Biochemist: A tyrosine on a strand of our target, an ester cyclase from Oxalobacteraceae, sits beneath the sheet of an 82-residue minibinder.

The target sequence is: MPAITPPLEPNATLVADFMQAVWAEGNPDRIDAFVGAGFVDHAYTSADRSGHANMVRIFSSAFSGAAHVIEQCVAQHDMVIVRLRVTARHTGQFRDIAATGNAIDVTQYRTFRIADGRIAEHWALFDTAGLLRQLQPALAAAPGACAVK

The starting binder is: SSRVEQAEALIAEVREAARRRDPDAALLALLLHQVGDLQVLAYVLRDDDDDDPRLAFVVQDEDGRLREFESARAFLDWLRSQ

Folding the sequences together gives this model.
């Protein structure tokens, strides 16, 4: 069972379902069930749903066994913020970095504006520096700490 | 103004709006803000104490590193140490 979604807040439920169907299951084809016709994405270079879908594909091609766990959810008025713990294994190409096999465990925040029961706008803060540190060889570790977190 | 002064102004504005239960306080707190060269997200966490709304912060610097602060004081202390 999901541990986070209060069943009585409809906007938070919509966002939790979006995160599960699209990101946790790695299925960008599910985006259309959640976003409105005028969807604007402020987080990615292409500000439309095809840009969002492309980011789902990029992540899913590089990382396997992913979990996107909502650890905190604030829903007020037409806005939802979620803090996510994103865990996976680095099993494919990511940017210029070939698969390392490393586990990742990073924090992400996403903010959503909801209109007419659909996601209208999206923002994100992703711990990119933390991710890239986790994809480095064991150079950053103390003696004896190979790929240990 | 300096990063600290901009952060203090943001904190004061969000806190005051939240105390008044202004509908715009949720929107103001939920949007990304620019504080100097930092992107800042504030949370207004409702509780039973209307006089002192709880604030938490997420800060993203230009290198993309995230830092979390459980209070305005923790956020300001960190800024002052930079």
């Amino acid at each position: 069972m999901p541990a986070i979604t209060p069943p009585l807040e409809p906007n938070a439920t919509l966002v939790a379902d979006f995160m599960q169907a699209v990101w946790a299951e790695g299925n960008p084809d599910r985006i259309d069930a959640f976003v409105g016709a005028g969807f604007v994405d402020h987080a990615y270079t292409s500000a439309d749903r095809s840009g969002h879908a492309n980011m789902v594909r990029i992540f899913s091609s590089a990382f396997s066994g992913a979990a996107h766990v909502i650890e905190q959810c604030v829903a007020q008025h037409d806005m939802v913020i979620v803090r996510l713990r994103v865990t996976a294994r680095h099993t494919g190409q990511f940017r210029d970095i070939a698969a390392t096999g490393n586990a990742i465990d990073v924090t992400q925040y996403r903010t959503f504006r909801i209109a007419d029961g659909r996601i209208a706008e999206h923002w994100a803060l992703f711990d990119t520096a933390g991710l890239l540190r986790q994809l480095q060889p064991a150079l950053a570790a103390a003696p004896g700490a190979c790929a240990v977190k | 103004s300096s990063r600290v002064e901009q952060a203090e102004a943001l904190i004061a504005e969000v806190r005051e709006a939240a105390r008044r239960r202004d509908p715009d306080a949720a929107l103001l707190a939920l949007l990304l803000h620019q504080v100097g060269d930092l992107q800042v997200l504030a949370y207004v966490l409702r509780d039973d104490d209307d006089d002192d709304p709880r604030l938490a912060f997420v800060v993203q610097d230009e290198d993309g590193r995230l830092r979390e602060f459980e209070s305005a004081r923790a956020f300001l202390d960190w800024l002052r140490s930079q």

Structural biologist: That tyrosine is Y109, flanked by the target's I81, L125 and R83. Every structure and outcome here is computed, with no experimental check.

Biochemist: The binder's loop residue P23 makes no steady contact. How does P23Y affect the favourability of binding?

Structural biologist: Predicted favourability goes down, and the model cannot place the binder reliably. Proline may help shape that loop.

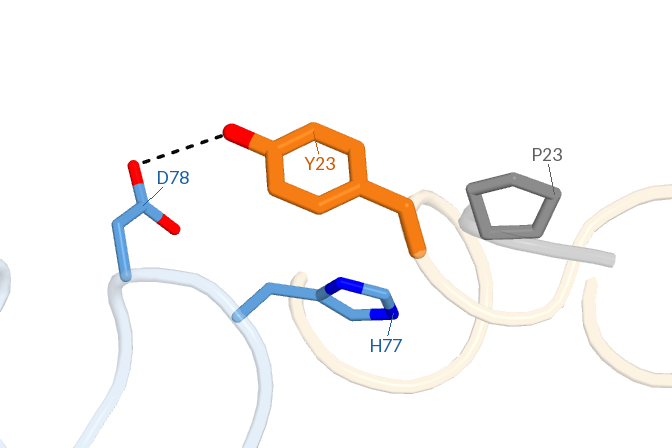
P23Y near target H77 and D78, with the old side chain gray, the new one orange and target residues blue. In every panel, a dashed line is a polar contact in that particular model; the text goes by what most predictions agree on, which may be fewer bonds.

Biochemist: R21, in a loop, has no steady partner, and L45, on the second strand, grazes target Q72 and V74. Is R21E/L45Y an upgrade?

Structural biologist: Yes, a large predicted upgrade, and it becomes the current lead. E21 hydrogen-bonds to target Q76 and H77, while Y45 rests against Q72 and V74 and hydrogen-bonds to Q72. Both plausibly suit this partly polar edge, but their contributions cannot be separated.

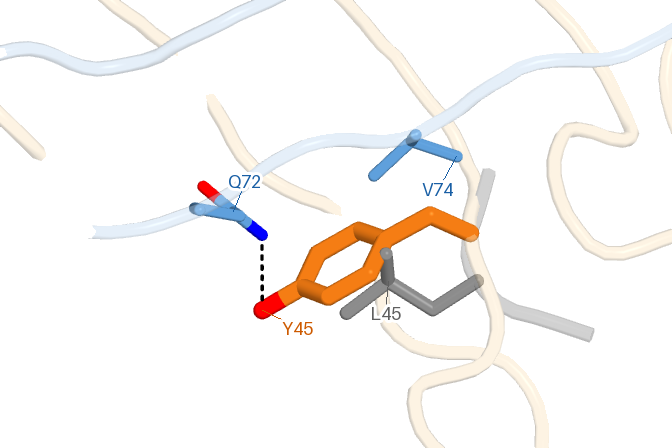
L45Y with target Q72 and V74.

Biochemist: Y43, also on the second strand, hydrogen-bonds to target Q72 and touches I81. Would Y43F be worth keeping?

Structural biologist: Not in this lead: predicted binding declines sharply, with no dependable pose. The hydroxyl is gone, though that alone need not explain the result.

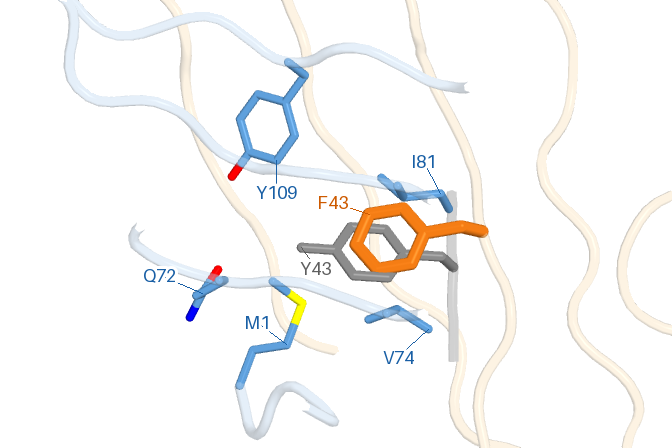
Y43F with target M1, Q72, V74, I81 and Y109.

Biochemist: A56, on the third strand, has no steady target contact. What does A56I do to favourability?

Structural biologist: It goes up in the prediction, so the current lead gains A56I. Isoleucine makes no steady contact either, but hydrogen bonds appear from binder L28, Q60 and L66 to target Q76, T128 and D127, respectively. Beta-branched residues suit strands, so it may steady the binder's sheet.

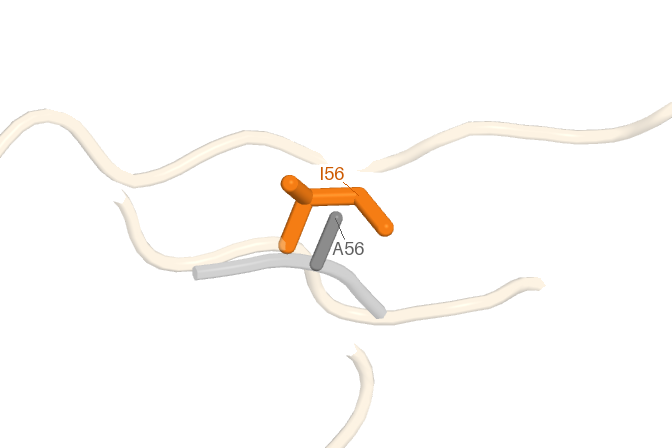
A56I, with no target residue close enough to draw.

Biochemist: E68, on the fourth strand, forms a salt bridge with target R83 and both touches and hydrogen-bonds to Y109. Is E68Q an upgrade?

Structural biologist: No, a large predicted downgrade. Glutamine hydrogen-bonds to both partners but cannot form the salt bridge, which suggests the charge matters. The backbone hydrogen bonds involving binder L28 and L66 also disappear.

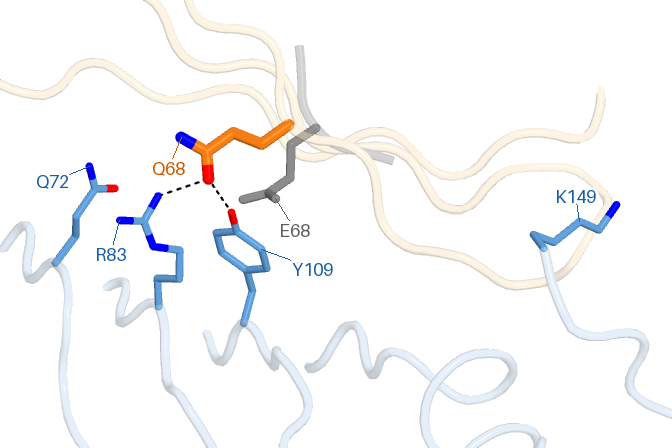
E68Q with target Q72, R83, Y109 and K149.

Biochemist: Y43 now touches target V74, I81 and Y109, besides bonding to Q72. Is Y43Q worth adopting?

Structural biologist: No, predicted binding declines. Glutamine retains only I81, and probably covers this hydrophobic patch less well than a ring.

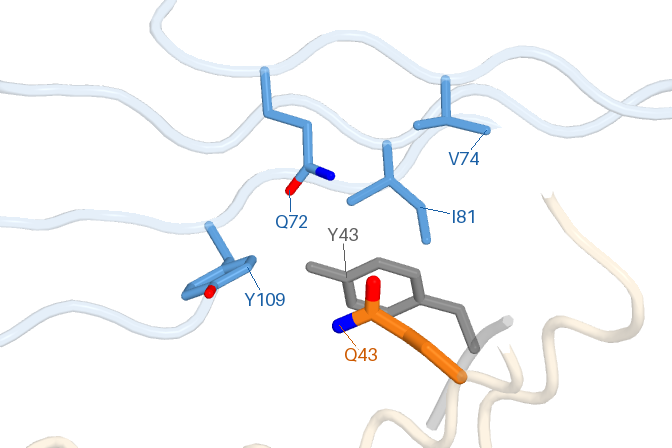
Y43Q with target Q72, V74, I81 and Y109.

Biochemist: L30, on the first strand, has no steady contact in the current lead. How does favourability respond to L30K?

Structural biologist: It is essentially unaffected in the model, and leucine stays. Lysine finds no steady partner either, so there seems little to gain or lose.

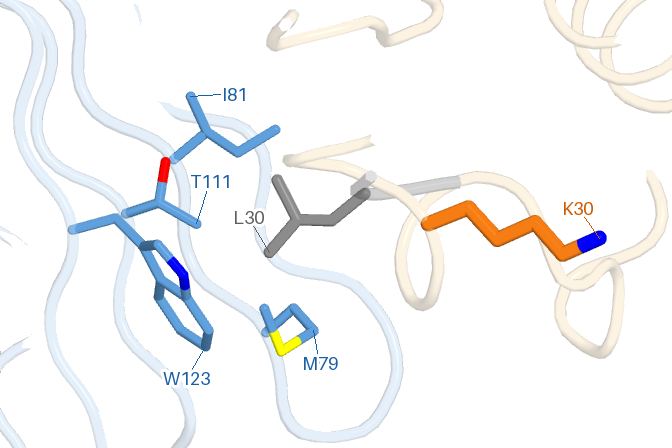
L30K with target M79, I81, T111 and W123.

Biochemist: V58, on the third strand, nestles against target Y109 and L125. Is V58L an upgrade?

Structural biologist: No, a predicted downgrade. Leucine keeps Y109 but loses L125, and binder L41 loses target I81 and Y109. The longer side chain may disturb a close fit.

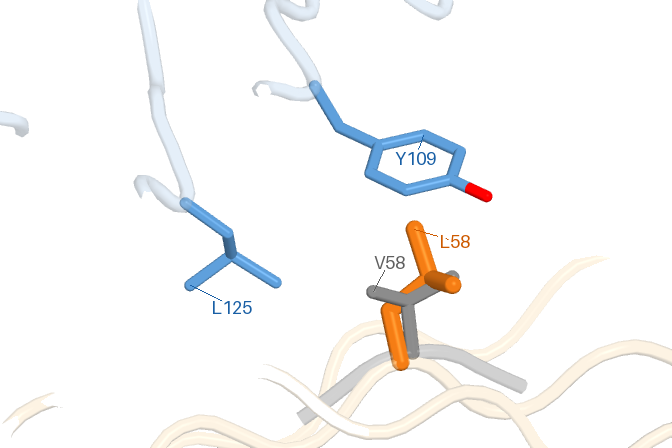
V58L with target Y109 and L125.

Biochemist: L32, on the first strand, leans on target W123. Would L32K be worth keeping?

Structural biologist: Not especially; predicted binding barely changes. Lysine still touches W123, presumably because its hydrocarbon stem can stand in for leucine.

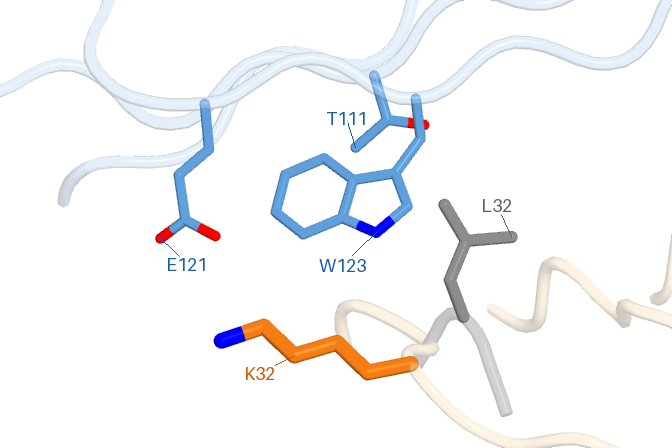
L32K with target T111, E121 and W123.

Biochemist: L66, on the fourth strand, contacts target T107, Y109, L125, F126 and D127, with a backbone hydrogen bond to D127. How does L66F affect favourability?

Structural biologist: Computed favourability drops steeply, and no reliable pose emerges. A rigid ring may not fit so enclosed a space.

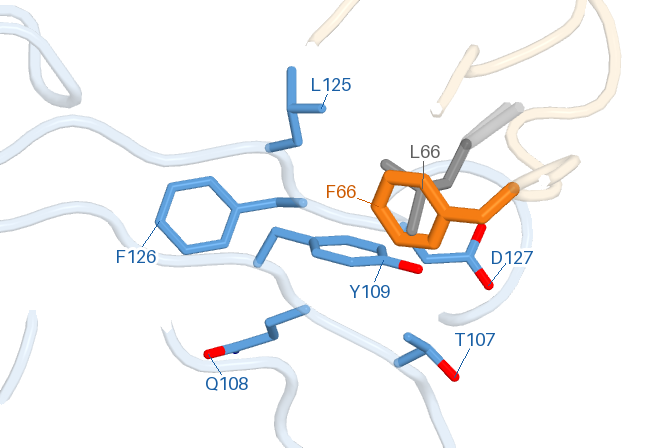
L66F with target T107, Q108, Y109, L125, F126 and D127.

Biochemist: V58 touches target Y109 and L125, while its strand neighbour Q60 hydrogen-bonds to target T128 and the F126 backbone. Is V58Q/Q60W an upgrade?

Structural biologist: No, a large predicted downgrade, with the placement uncertain. Glutamine brings polarity to a hydrophobic contact, and tryptophan replaces a hydrogen-bonding amide with bulk. Either could be responsible.

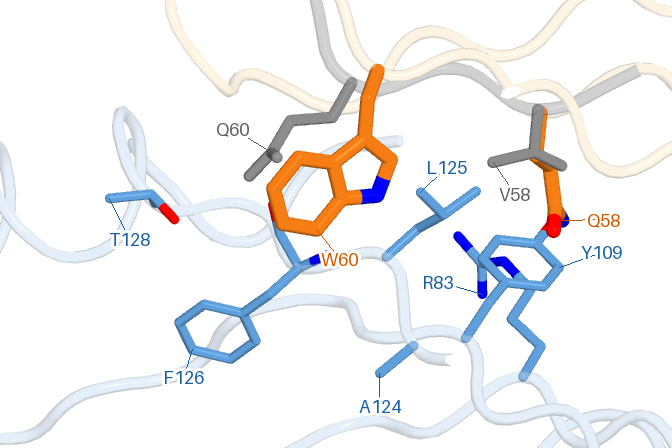
V58Q/Q60W laid onto the earlier design's pose, with target R83, Y109, A124, L125, F126 and T128.

Biochemist: Back to Y43, which bonds to target Q72 and touches V74, I81 and Y109. Is Y43H worth keeping?

Structural biologist: Not especially; predicted binding is about the same, so the lead stands. Histidine touches only I81, while binder Y45 bonds to Q72. Glutamine had the same lone contact and fared worse, so ring shape may help, though the contacts don't establish that.

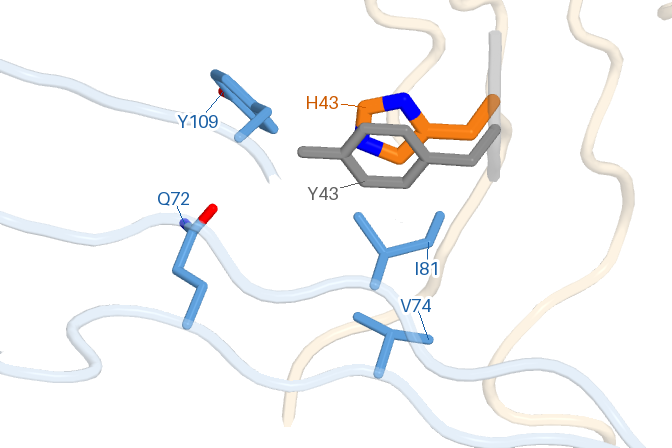
Y43H with target Q72, V74, I81 and Y109.

Biochemist: What happens to favourability with V58F, at the valine against target Y109 and L125?

Structural biologist: It falls heavily in the prediction, and the binder has no convincing placement. Together with the leucine result, this suggests little spare room.

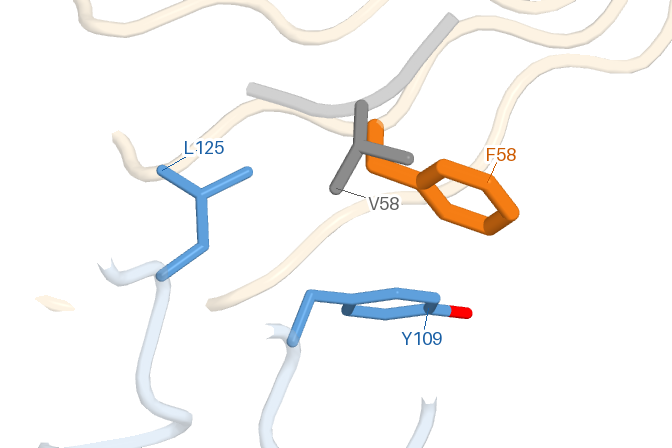
V58F with target Y109 and L125.

Biochemist: In the current lead, which carries A56I, Y43 still contacts target Q72, V74, I81 and Y109. Is Y43F an upgrade here?

Structural biologist: Yes, a large predicted upgrade, and it joins the current lead. F43 lies against I81 and Y109, binder Y45 bonds to Q72, and binder L32 reaches target T111. A nonpolar ring plausibly suits the patch. Only A56I distinguishes this variant from the earlier Y43F, so the benefit appears to depend on that background; the contacts don't show why.

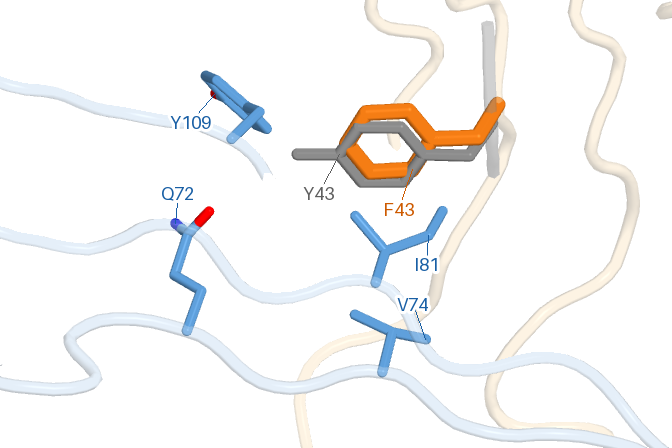
Y43F with target Q72, V74, I81 and Y109.

Biochemist: L32 now touches target T111 and W123, and E68 pairs with R83 and contacts Y109. Would L32A/E68Q be worth adopting?

Structural biologist: No, predicted binding declines greatly. Alanine loses both contacts, and Q68 keeps only a hydrogen bond to Y109. E68Q was damaging alone, so the lost charge is a likely contributor; alanine's share is unknown.

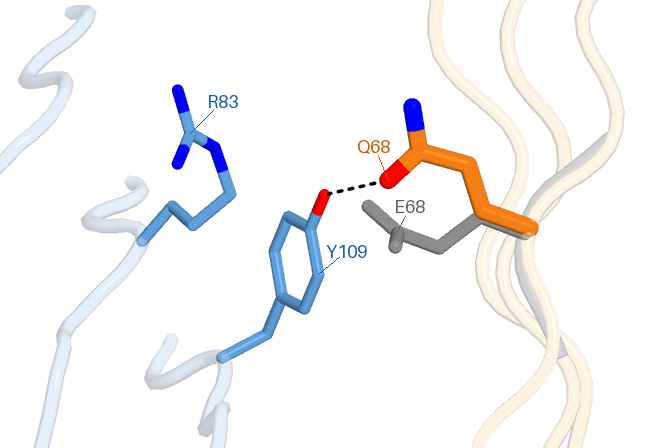
E68Q with target R83 and Y109.

Biochemist: L66 still sits among target T107, Y109 and L125 through D127. How does L66Q change favourability?

Structural biologist: Predicted favourability goes far down, leaving no trustworthy pose. Glutamine is similar in size, so burying its polar amide is the likely cost.

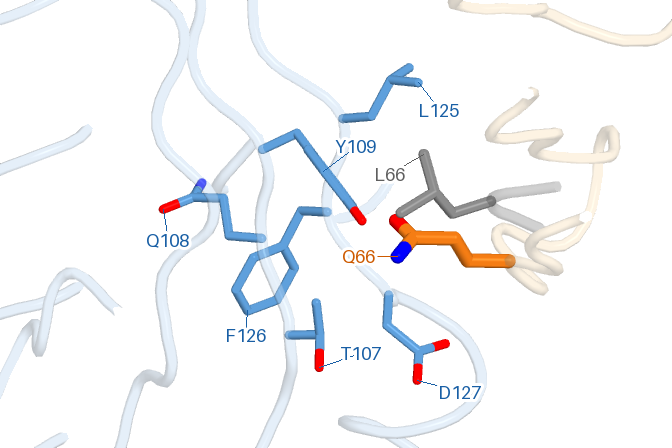
L66Q with target T107, Q108, Y109, L125, F126 and D127.

Biochemist: Y45 hydrogen-bonds to target Q72 and touches V74. Is Y45P an upgrade?

Structural biologist: No, a large computed downgrade. Proline keeps neither contact and, lacking a backbone NH, may also disrupt the strand.

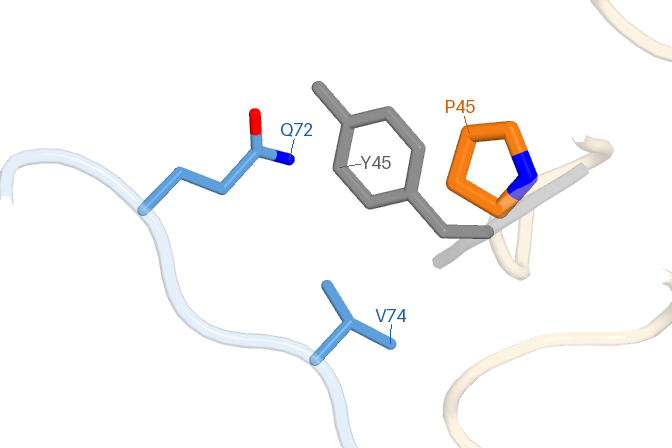
Y45P with target Q72 and V74.

Biochemist: V58 and L66 both touch target Y109 and L125, with L66 also reaching T107, F126 and D127. Is V58A/L66S worth keeping?

Structural biologist: No, predicted binding declines severely, and the model settles on no clear pose. Shrinking both probably leaves that hydrophobic surface poorly covered, though neither can be blamed individually.

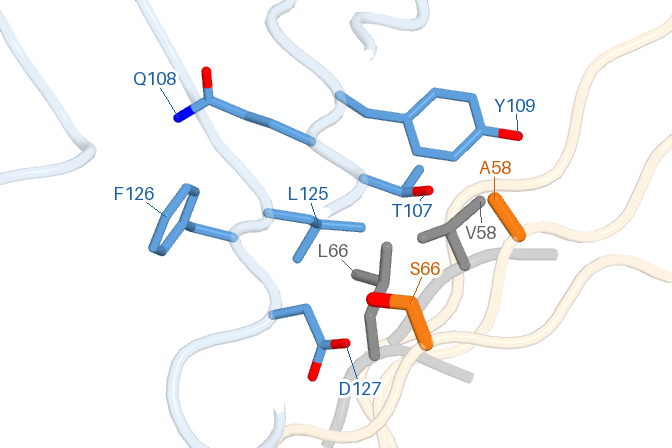
V58A/L66S with target T107, Q108, Y109, L125, F126 and D127.

Biochemist: Which design is best overall?

Structural biologist: The one carrying R21E/Y43F/L45Y/A56I. It is predicted to bind far better than the start, with a confidently modelled interface.

Its sequence is: SSRVEQAEALIAEVREAARREDPDAALLALLLHQVGDLQVLAFVYRDDDDDDPRLIFVVQDEDGRLREFESARAFLDWLRSQ

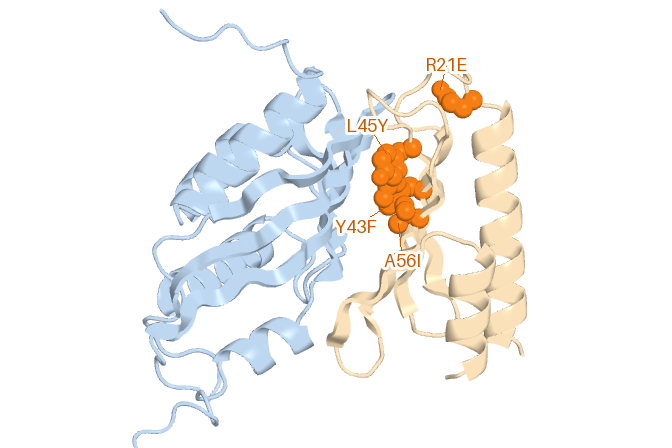
The final complex, with the target pale blue, the binder pale orange and side chains that differ from the start as orange spheres.

Biochemist: So what does this target want from a binder?

Structural biologist: The predictions favor closely fitted hydrophobic side chains over target I81, Y109 and L125: the binder's L41, valine at 58, leucine at 66, and phenylalanine at 43 provided isoleucine occupies 56. Around them, they favor a negative charge at binder 68 for target R83 and tyrosine at 45 for target Q72 and V74. Binder E21 and Q60 add hydrogen bonds at the edges, though neither was changed alone. Binder positions 30 and 32 tolerated lysine in an earlier lead.

The predictions argue against extra bulk at binder 58 or 66, glutamine at 43 or 66, shrinking 58 and 66 together, neutralising 68, proline at 45 and tyrosine at 23.